# Fitting a two-helix minibinder to ComK

A leucine on a helix of ComK from Tepidibacillus offers a binder both a greasy side chain to cover and a backbone to hydrogen bond with. Around it lie a methionine, several aromatic rings and some charged loops. Our starting binder has 67 residues and meets this surface with two helices.

Target sequence: MKKNQFYPFMLKGSAFFAEPIQDRGLLLKVLYQDGTKEIFSTTAQSFLNQMIHFFGYDLVPLRKQYGQAIGKQQMVPLPLLEDWILIPLKLSNQPNGEFFTGWVVAQSMVHMEEENKSITKLFLEGNHMIYCGHRLSFCDQQIRHVALVQHRYRLLHGKGNLQLKEGRLSYFL

Starting binder: DRERRRQLRAGIERAREIMRIVRRAKLAFLAANPSGSGAVEKQLDKYADMTEYFFRERLRLKRKLRR

Predicted starting complex, target first:
Amino acid sequence: MKKNQFYPFMLKGSAFFAEPIQDRGLLLKVLYQDGTKEIFSTTAQSFLNQMIHFFGYDLVPLRKQYGQAIGKQQMVPLPLLEDWILIPLKLSNQPNGEFFTGWVVAQSMVHMEEENKSITKLFLEGNHMIYCGHRLSFCDQQIRHVALVQHRYRLLHGKGNLQLKEGRLSYFL
Amino acid sequence: DRERRRQLRAGIERAREIMRIVRRAKLAFLAANPSGSGAVEKQLDKYADMTEYFFRERLRLKRKLRR
């Protein structure tokens, strides 16, 4: 019986992203809403795919579905539950470090503020503070996209309302 | 604290929603695979493990909320 490393994240996760560790390469850092952290020998892509597959989705169709709601093909927020929406951002522990695409739970975002013209500081549930390799206006836009994505999720997963059209509904619960 | 209780209630509801999704996936899987096999049994074990984990976590969170 194997314990899935992503199960606690689905209940109390704030963010996950790659972190370079000296003499060990890139490892996955996972931040939790209770202030705790974990490091795993896996990639952000693998961690994300495990969660996506847990819900019965595949990444490419999922991204396409919700990308249409916001007019984008890349950096698309992904709703795995109605109130559990993952935001793709380039993340780092340091403002002058290397940034890699990671994921922030929208519902765990507390505050954002400009660090400089190219970097945004993120404050997450659990008193975590990390850096985003995007300017503040981009991060603000990603947050606004969450609302559109959440609305689309509700329409597609409406309780028993199959009169909503689909295009729409063919792959859901 | 109000923030801690909000986080606990959100986790409780999330665990419930996840178990419901797993149950629907299990039922759809059984409907698509009416004949048993080793691969079917392995998948059913996965659904059982998923359900057990989130069931236990929901109870644990409910106990914390009562404190």

All structures and outcomes here are computed predictions, with no affinity measurements behind them. Each variant is built on the working design, the best so far, and compared with it. Replacements are always in the binder. Both chains have an F54 and an F55, so watch whose is meant.

## The hydrophobic patch around target L11

What does R6Y/I21V/Y53K/F54W do? Binder R6 forms a salt bridge with target E125, I21 touches target F55, and Y53 rests on target Y7. The binder's F54 nestles among target Y7, M10, L11 and F54.

Result: The variant comes out far behind in the prediction, with no reliable binding pose. Losing a charge pair, changing the packing and fitting in a larger ring could each contribute.

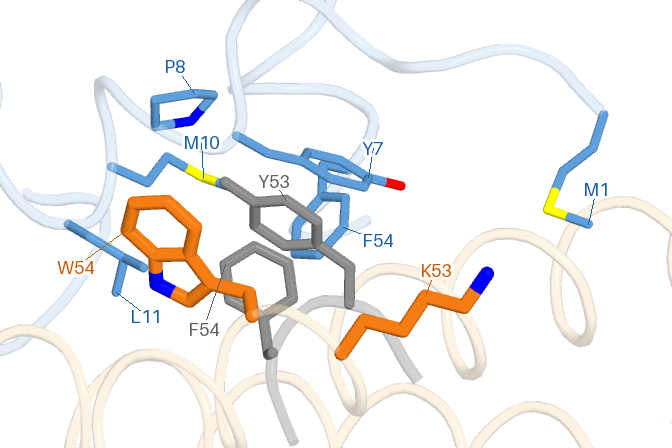
Binder F54W and Y53K, laid onto the earlier pose, near target Y7, M10, L11 and F54; in all close-ups, old side chains are gray, new ones orange and target residues blue. In every panel, a dashed line is a polar contact in that particular model; the discussion ignores those that don't recur across predictions.

How about Y53N/E57R? Binder Y53 covers target Y7, while E57 lies against target L11.

Result: The modelled interaction gets much weaker, and the binder's placement is uncertain. Asparagine probably cannot cover Y7 as a ring does, though the charge reversal at 57 may also matter.

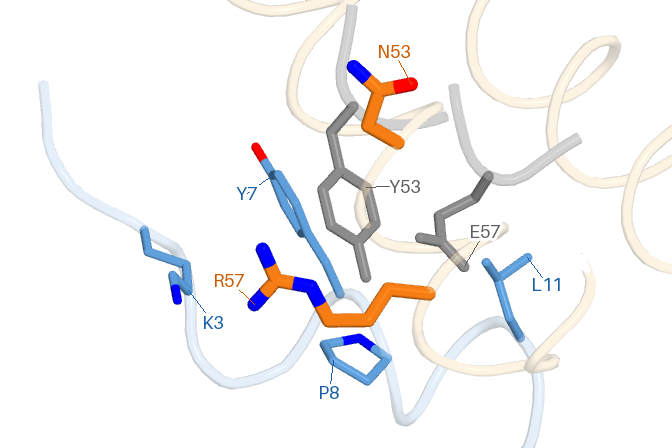
Binder Y53N and E57R, laid onto the earlier pose, with target K3, Y7, P8 and L11.

What happens with K42A/M50Q? Binder K42 has no lasting contact with the target, and M50 leans on target F54.

Result: The pair is predicted to be very harmful, leaving no dependable pose. Glutamine is more polar than methionine and alanine removes a charge, but the contacts do not establish a cause.

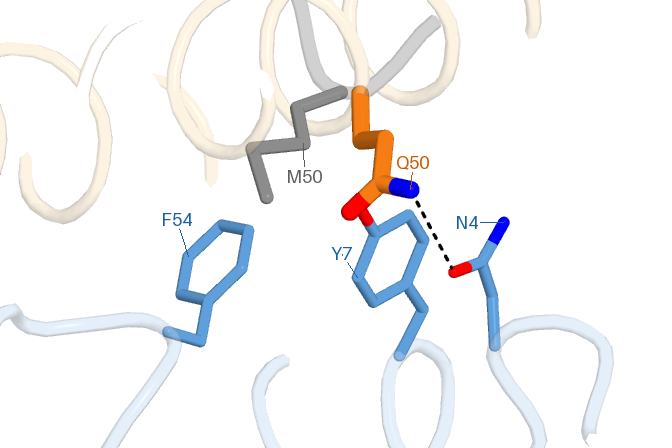
Binder M50Q with target N4, Y7 and F54.

What of the hydrophobic swaps I18L/M50F? Binder I18 touches target M10 and F54, and M50 shares that same phenylalanine.

Result: Predicted binding is about unchanged, and the starting design stays. The pose shifts: L18 meets target M10 and L81, while F50 reaches target Y7, F54 and F55. Binder E17 and I21 pick up L81, but binder F54 loses target M10 and F54. Gains and losses seem to cancel.

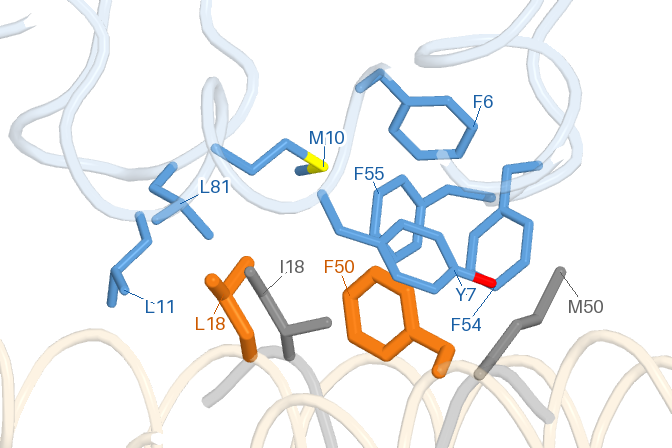
Binder I18L and M50F among target Y7, M10, L11, F54, F55 and L81.

How does E3T/R6A/R14A/F54Y fare? Binder E3 sits near the like charge of target E125, with which R6 pairs. R14 hydrogen bonds to the target's L11 backbone and lies along L11, L81 and W84, while binder F54 fills the hydrophobic patch.

Result: The variant is predicted to bind more weakly, and no convincing pose emerges. Alanine can reproduce neither arginine's polar bonds nor its long packing surface, which may outweigh any relief of repulsion at position 3.

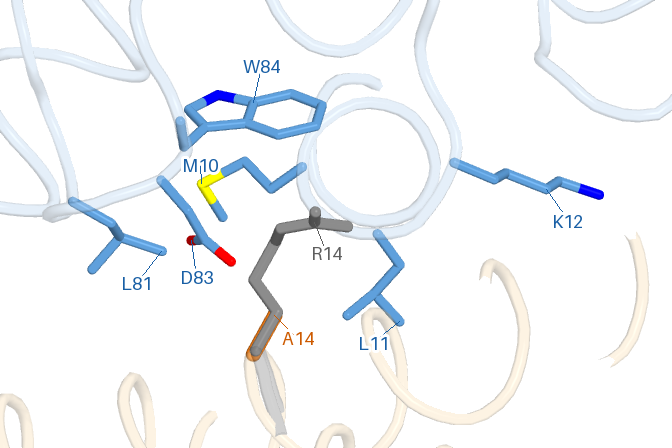
Binder R14A, laid onto the earlier pose, with target L11, L81 and W84.

## The first helix, from target F55 to E125

What follows from E17A/A25Q? Binder E17 only grazes target L81, and A25 makes no steady contact.

Result: The pair is predicted to boost binding greatly and becomes the working design. Q25 hydrogen bonds to the backbone of target F54 and F55, while A17 still just brushes L81. Glutamine's reach and amide group offer a likely explanation, although removing a charge beside a leucine could help too.

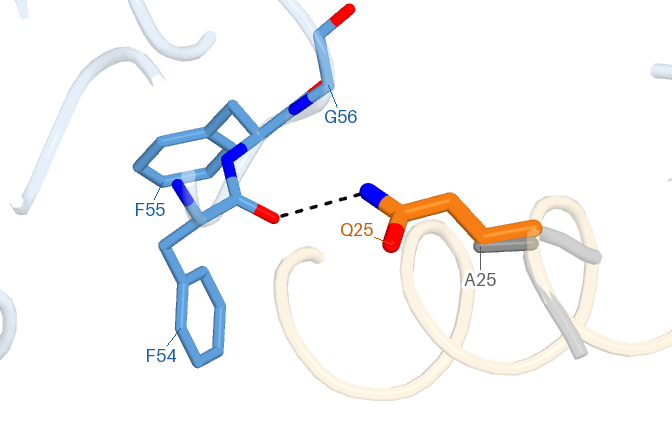
Binder A25Q with target F54, F55 and G56.

What comes of Q7M/V22A? Binder Q7 hydrogen bonds to target E125, and V22 sits against target F54.

Result: This variant comes out behind in the prediction. M7 rests on target Q33 and E125 without the hydrogen bond, and A22 falls short of the target. Binder M50 gains target Y7, but I18 loses target L81 and the two F54 rings separate. The lost bond and thinner packing are both plausible costs.

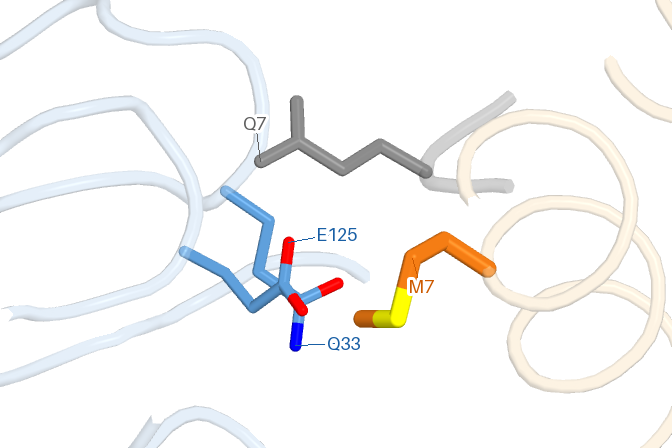
Binder Q7M with target Q33 and E125.

What is the effect of G11F/A15Y? Both binder residues are small and make only glancing contact with target L11.

Result: The replacements are predicted to diminish binding sharply, and the model finds no trustworthy pose. The helix may pass too close to L11 to accommodate these rings.

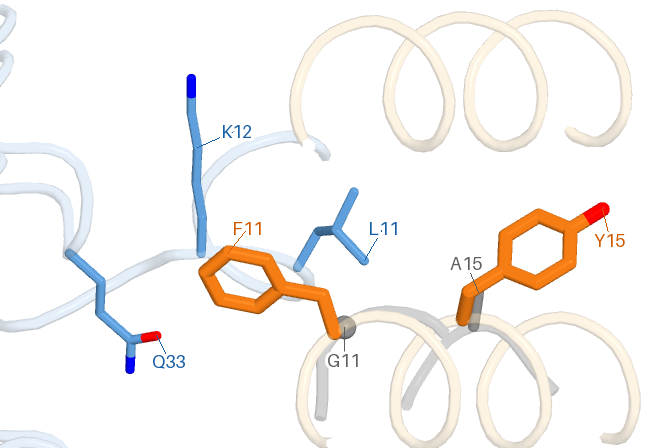
Binder G11F and A15Y with target L11, K12 and Q33.

And Q7K/A28K? Binder Q7 has its hydrogen bond to target E125, whereas A28 stays clear of the target.

Result: The modelled interaction gets weaker. K7 forms a salt bridge with E125, K28 finds no partner, and binder M50 gains target Y7. These contacts do not explain the decline, and they show that a new salt bridge is no guarantee of a better prediction.

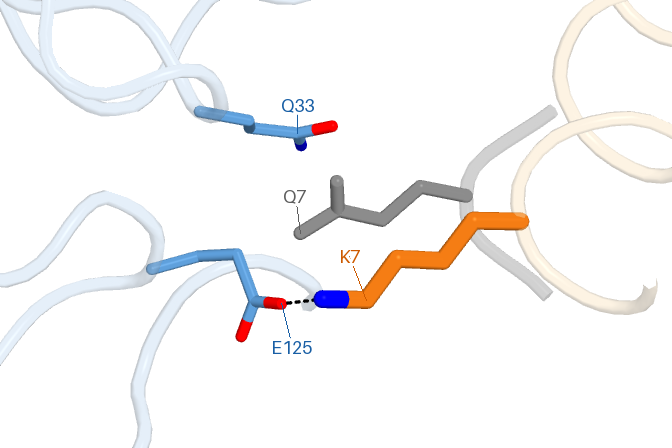
Binder Q7K with target Q33 and E125.

## Around the target's F54 and F55 rings

How does K46E/M50K compare? Binder K46 has no regular partner, and M50 lies on target F54.

Result: The variant is predicted to bind more tightly and takes over as the working design. E46 forms a salt bridge with target K3, and K50 still lies on target F54, presumably using its hydrocarbon stem. Binder Q7 gains packing with target Q33 and I18 with M10, while Y53 loses target P8. The charge pair may help, but neither replacement is tested alone.

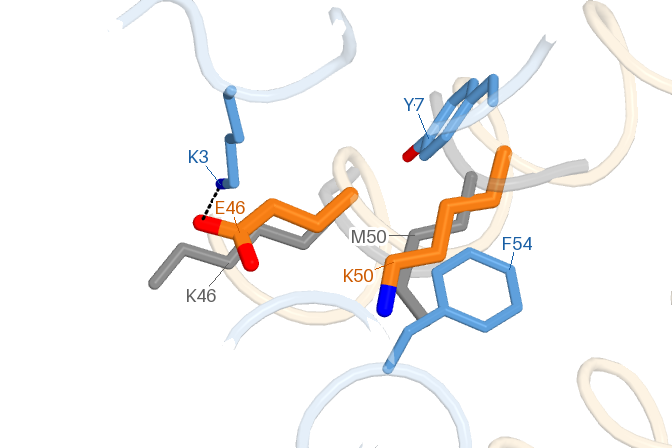
Binder K46E and M50K with target K3, Y7 and F54.

What changes with I21S/Q25R/K50Q/F55D? Binder I21 touches target F55, Q25 bonds to the backbone of target F54 and F55, and K50 covers target F54. The binder's own F55 makes no steady contact.

Result: The set is predicted to be harmless but brings no clear gain, so it is not kept. S21 and Q50 retain their partners, D55 has none, and R25 preserves the backbone bonds while also leaning on target F55. Binder R14 moves its hydrogen bond from target L11 to M10 and leaves L81, which A17 picks up; Q7 loses its packing on Q33. These positions appear adaptable, and glutamine at 50 is evidently tolerated in this setting.

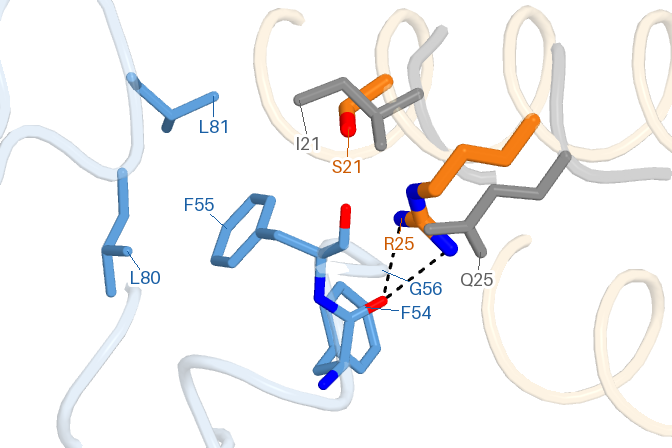
Binder I21S and Q25R with target F54, F55, G56 and L81.

Where does V22T/F54M lead? Binder V22 presses on target F54, and binder F54 spans target Y7, M10, L11 and F54.

Result: Predicted binding drops steeply. T22 hardly reaches target F54, and M54 keeps only Y7 and L11. Binder I18 loses target L81 as A17 gains it. Both replacements uncover the same target ring, suggesting that a polar threonine and a slender methionine fill this space poorly.

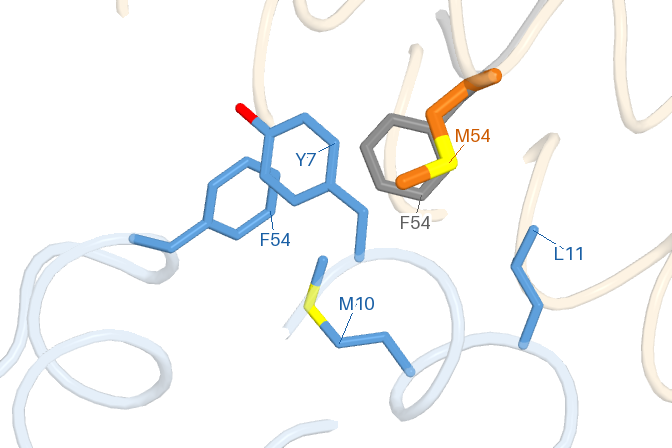
Binder F54M with target Y7, M10, L11 and F54.

## Along the target's Y7, M10 and L11

What about G11F/Y53V? Binder G11 skims target L11, and Y53 rests on target Y7.

Result: The variant falls far behind in the prediction and has no well-defined pose. Crowding at 11 and lost coverage at 53 would both fit the earlier variants at these positions, but their effects cannot be separated.

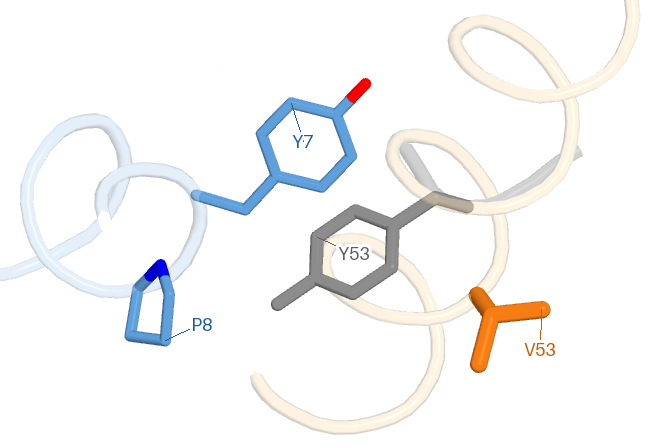
Binder Y53V with target Y7 and P8.

How do the leucines of I18L/E57L fit? Binder I18 now touches target M10, F54, F55 and L81, and E57 lies against target L11.

Result: They are predicted to diminish binding greatly. L18 trades target L81 for L11, and L57 stays on L11. Binder R14 switches its backbone bond from target L11 to M10, and binder F54 loses M10. I18L was tolerated alongside M50F, and a similar R14 switch was tolerated too, so the cost may lie with E57L or the combination. The contacts leave this unresolved.

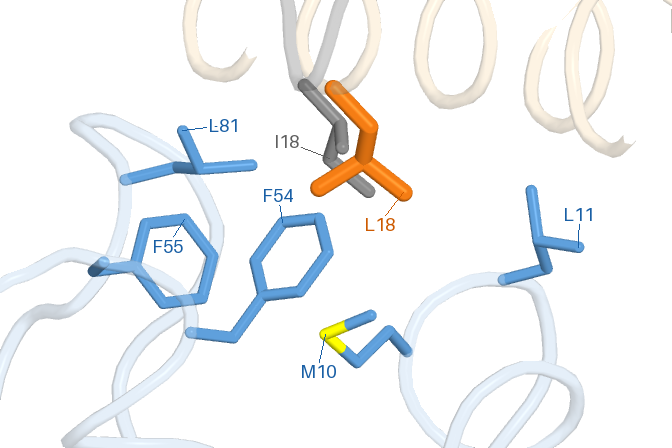
Binder I18L among target M10, L11, F54, F55 and L81.

What does R14H/F54Y bring? Binder R14 bonds to the target's L11 backbone and stretches over L11, L81 and W84. Binder F54 sits in the neighboring hydrophobic patch.

Result: The modelled interaction gets far weaker, with no credible pose. Histidine lacks arginine's reach, and tyrosine may push a hydroxyl into greasy surroundings. Either could be responsible.

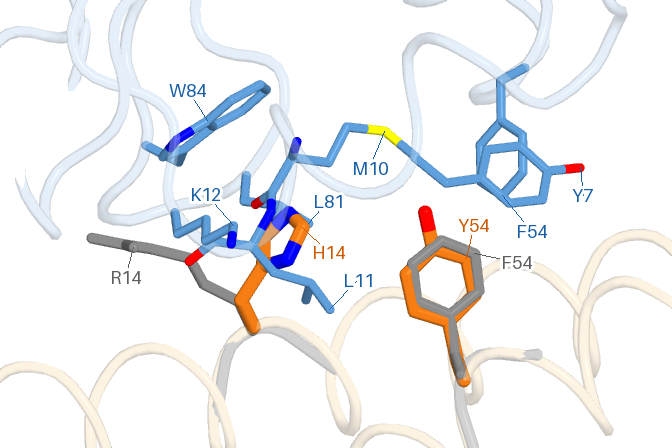
Binder R14H and F54Y, laid onto the earlier pose, with target Y7, M10, L11, F54, L81 and W84.

What happens with the rings of I18F/K50H? Binder I18 sits among target M10, F54, F55 and L81, and K50 lies on target F54.

Result: The pair is predicted to be strongly harmful, and the binder cannot be placed with confidence. Position 50 accepted phenylalanine earlier, so crowding at 18 is a reasonable guess, though histidine may have its own cost.

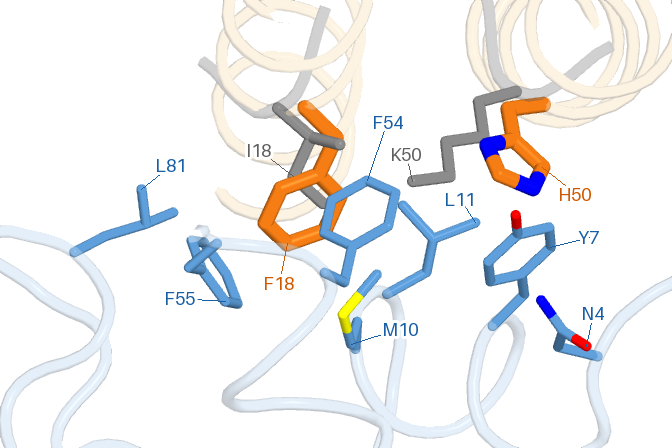
Binder I18F and K50H with target Y7, M10, F54, F55 and L81.

How does E3V/G11S/R58K/L61F turn out? Binder E3 is near the negative charge of target E125, and G11 skims target L11. Neither R58 nor L61 makes a steady contact.

Result: The variant comes out ahead in the prediction and becomes the working design. S11 hydrogen bonds to the target's L11 backbone, and F61 reaches that leucine's side chain. V3 only brushes target E125, and K58 remains out of contact. A small polar group, added packing and reduced repulsion could all contribute.

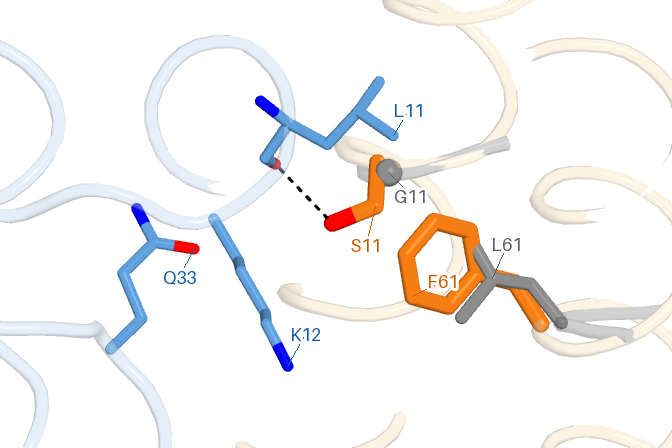
Binder G11S and L61F with target L11, K12 and Q33.

## The whole interface

That variant is the best overall, predicted to bind far more tightly than the start and modelled with a confident interface. It carries E3V/G11S/E17A/A25Q/K46E/M50K/R58K/L61F.

Final binder: DRVRRRQLRASIERARAIMRIVRRQKLAFLAANPSGSGAVEKQLDEYADKTEYFFREKLRFKRKLRR

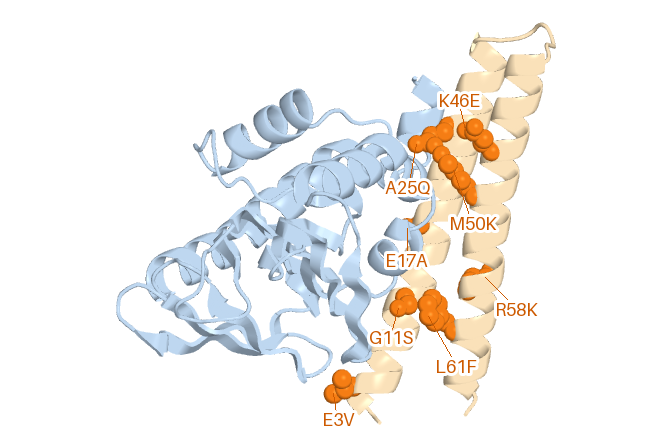
The final complex, with the target pale blue, the binder pale orange and side chains that differ from the start as orange spheres.

Since replacements came in groups, the lessons for single positions are inferences. The predictions favor a hydrophobic core on target Y7, M10, L11, F54 and F55, with phenylalanine at binder position 54, an aromatic ring at 53, isoleucine at 18 and valine at 22. Binder E57 and F61 add coverage of target L11. Positions 21 and 50 look more forgiving, and a long polar side chain can serve at 50.

Around that core, the predictions favor hydrogen bonds to the target's backbone: a small serine at 11 and a long arginine at 14 for target L11, and glutamine or arginine at 25 for target F54. Binder R6 and Q7 supply polar partners for target E125, with Q7 also bonding to the Q33 backbone. The salt bridge from binder E46 to target K3 is less certain, as it is not among the final model's steady contacts.

The predictions argue against bulky rings at binder positions 11 and 18, and possibly 15, against shortening R14 or Y53, and against replacing binder F54 even with another aromatic residue.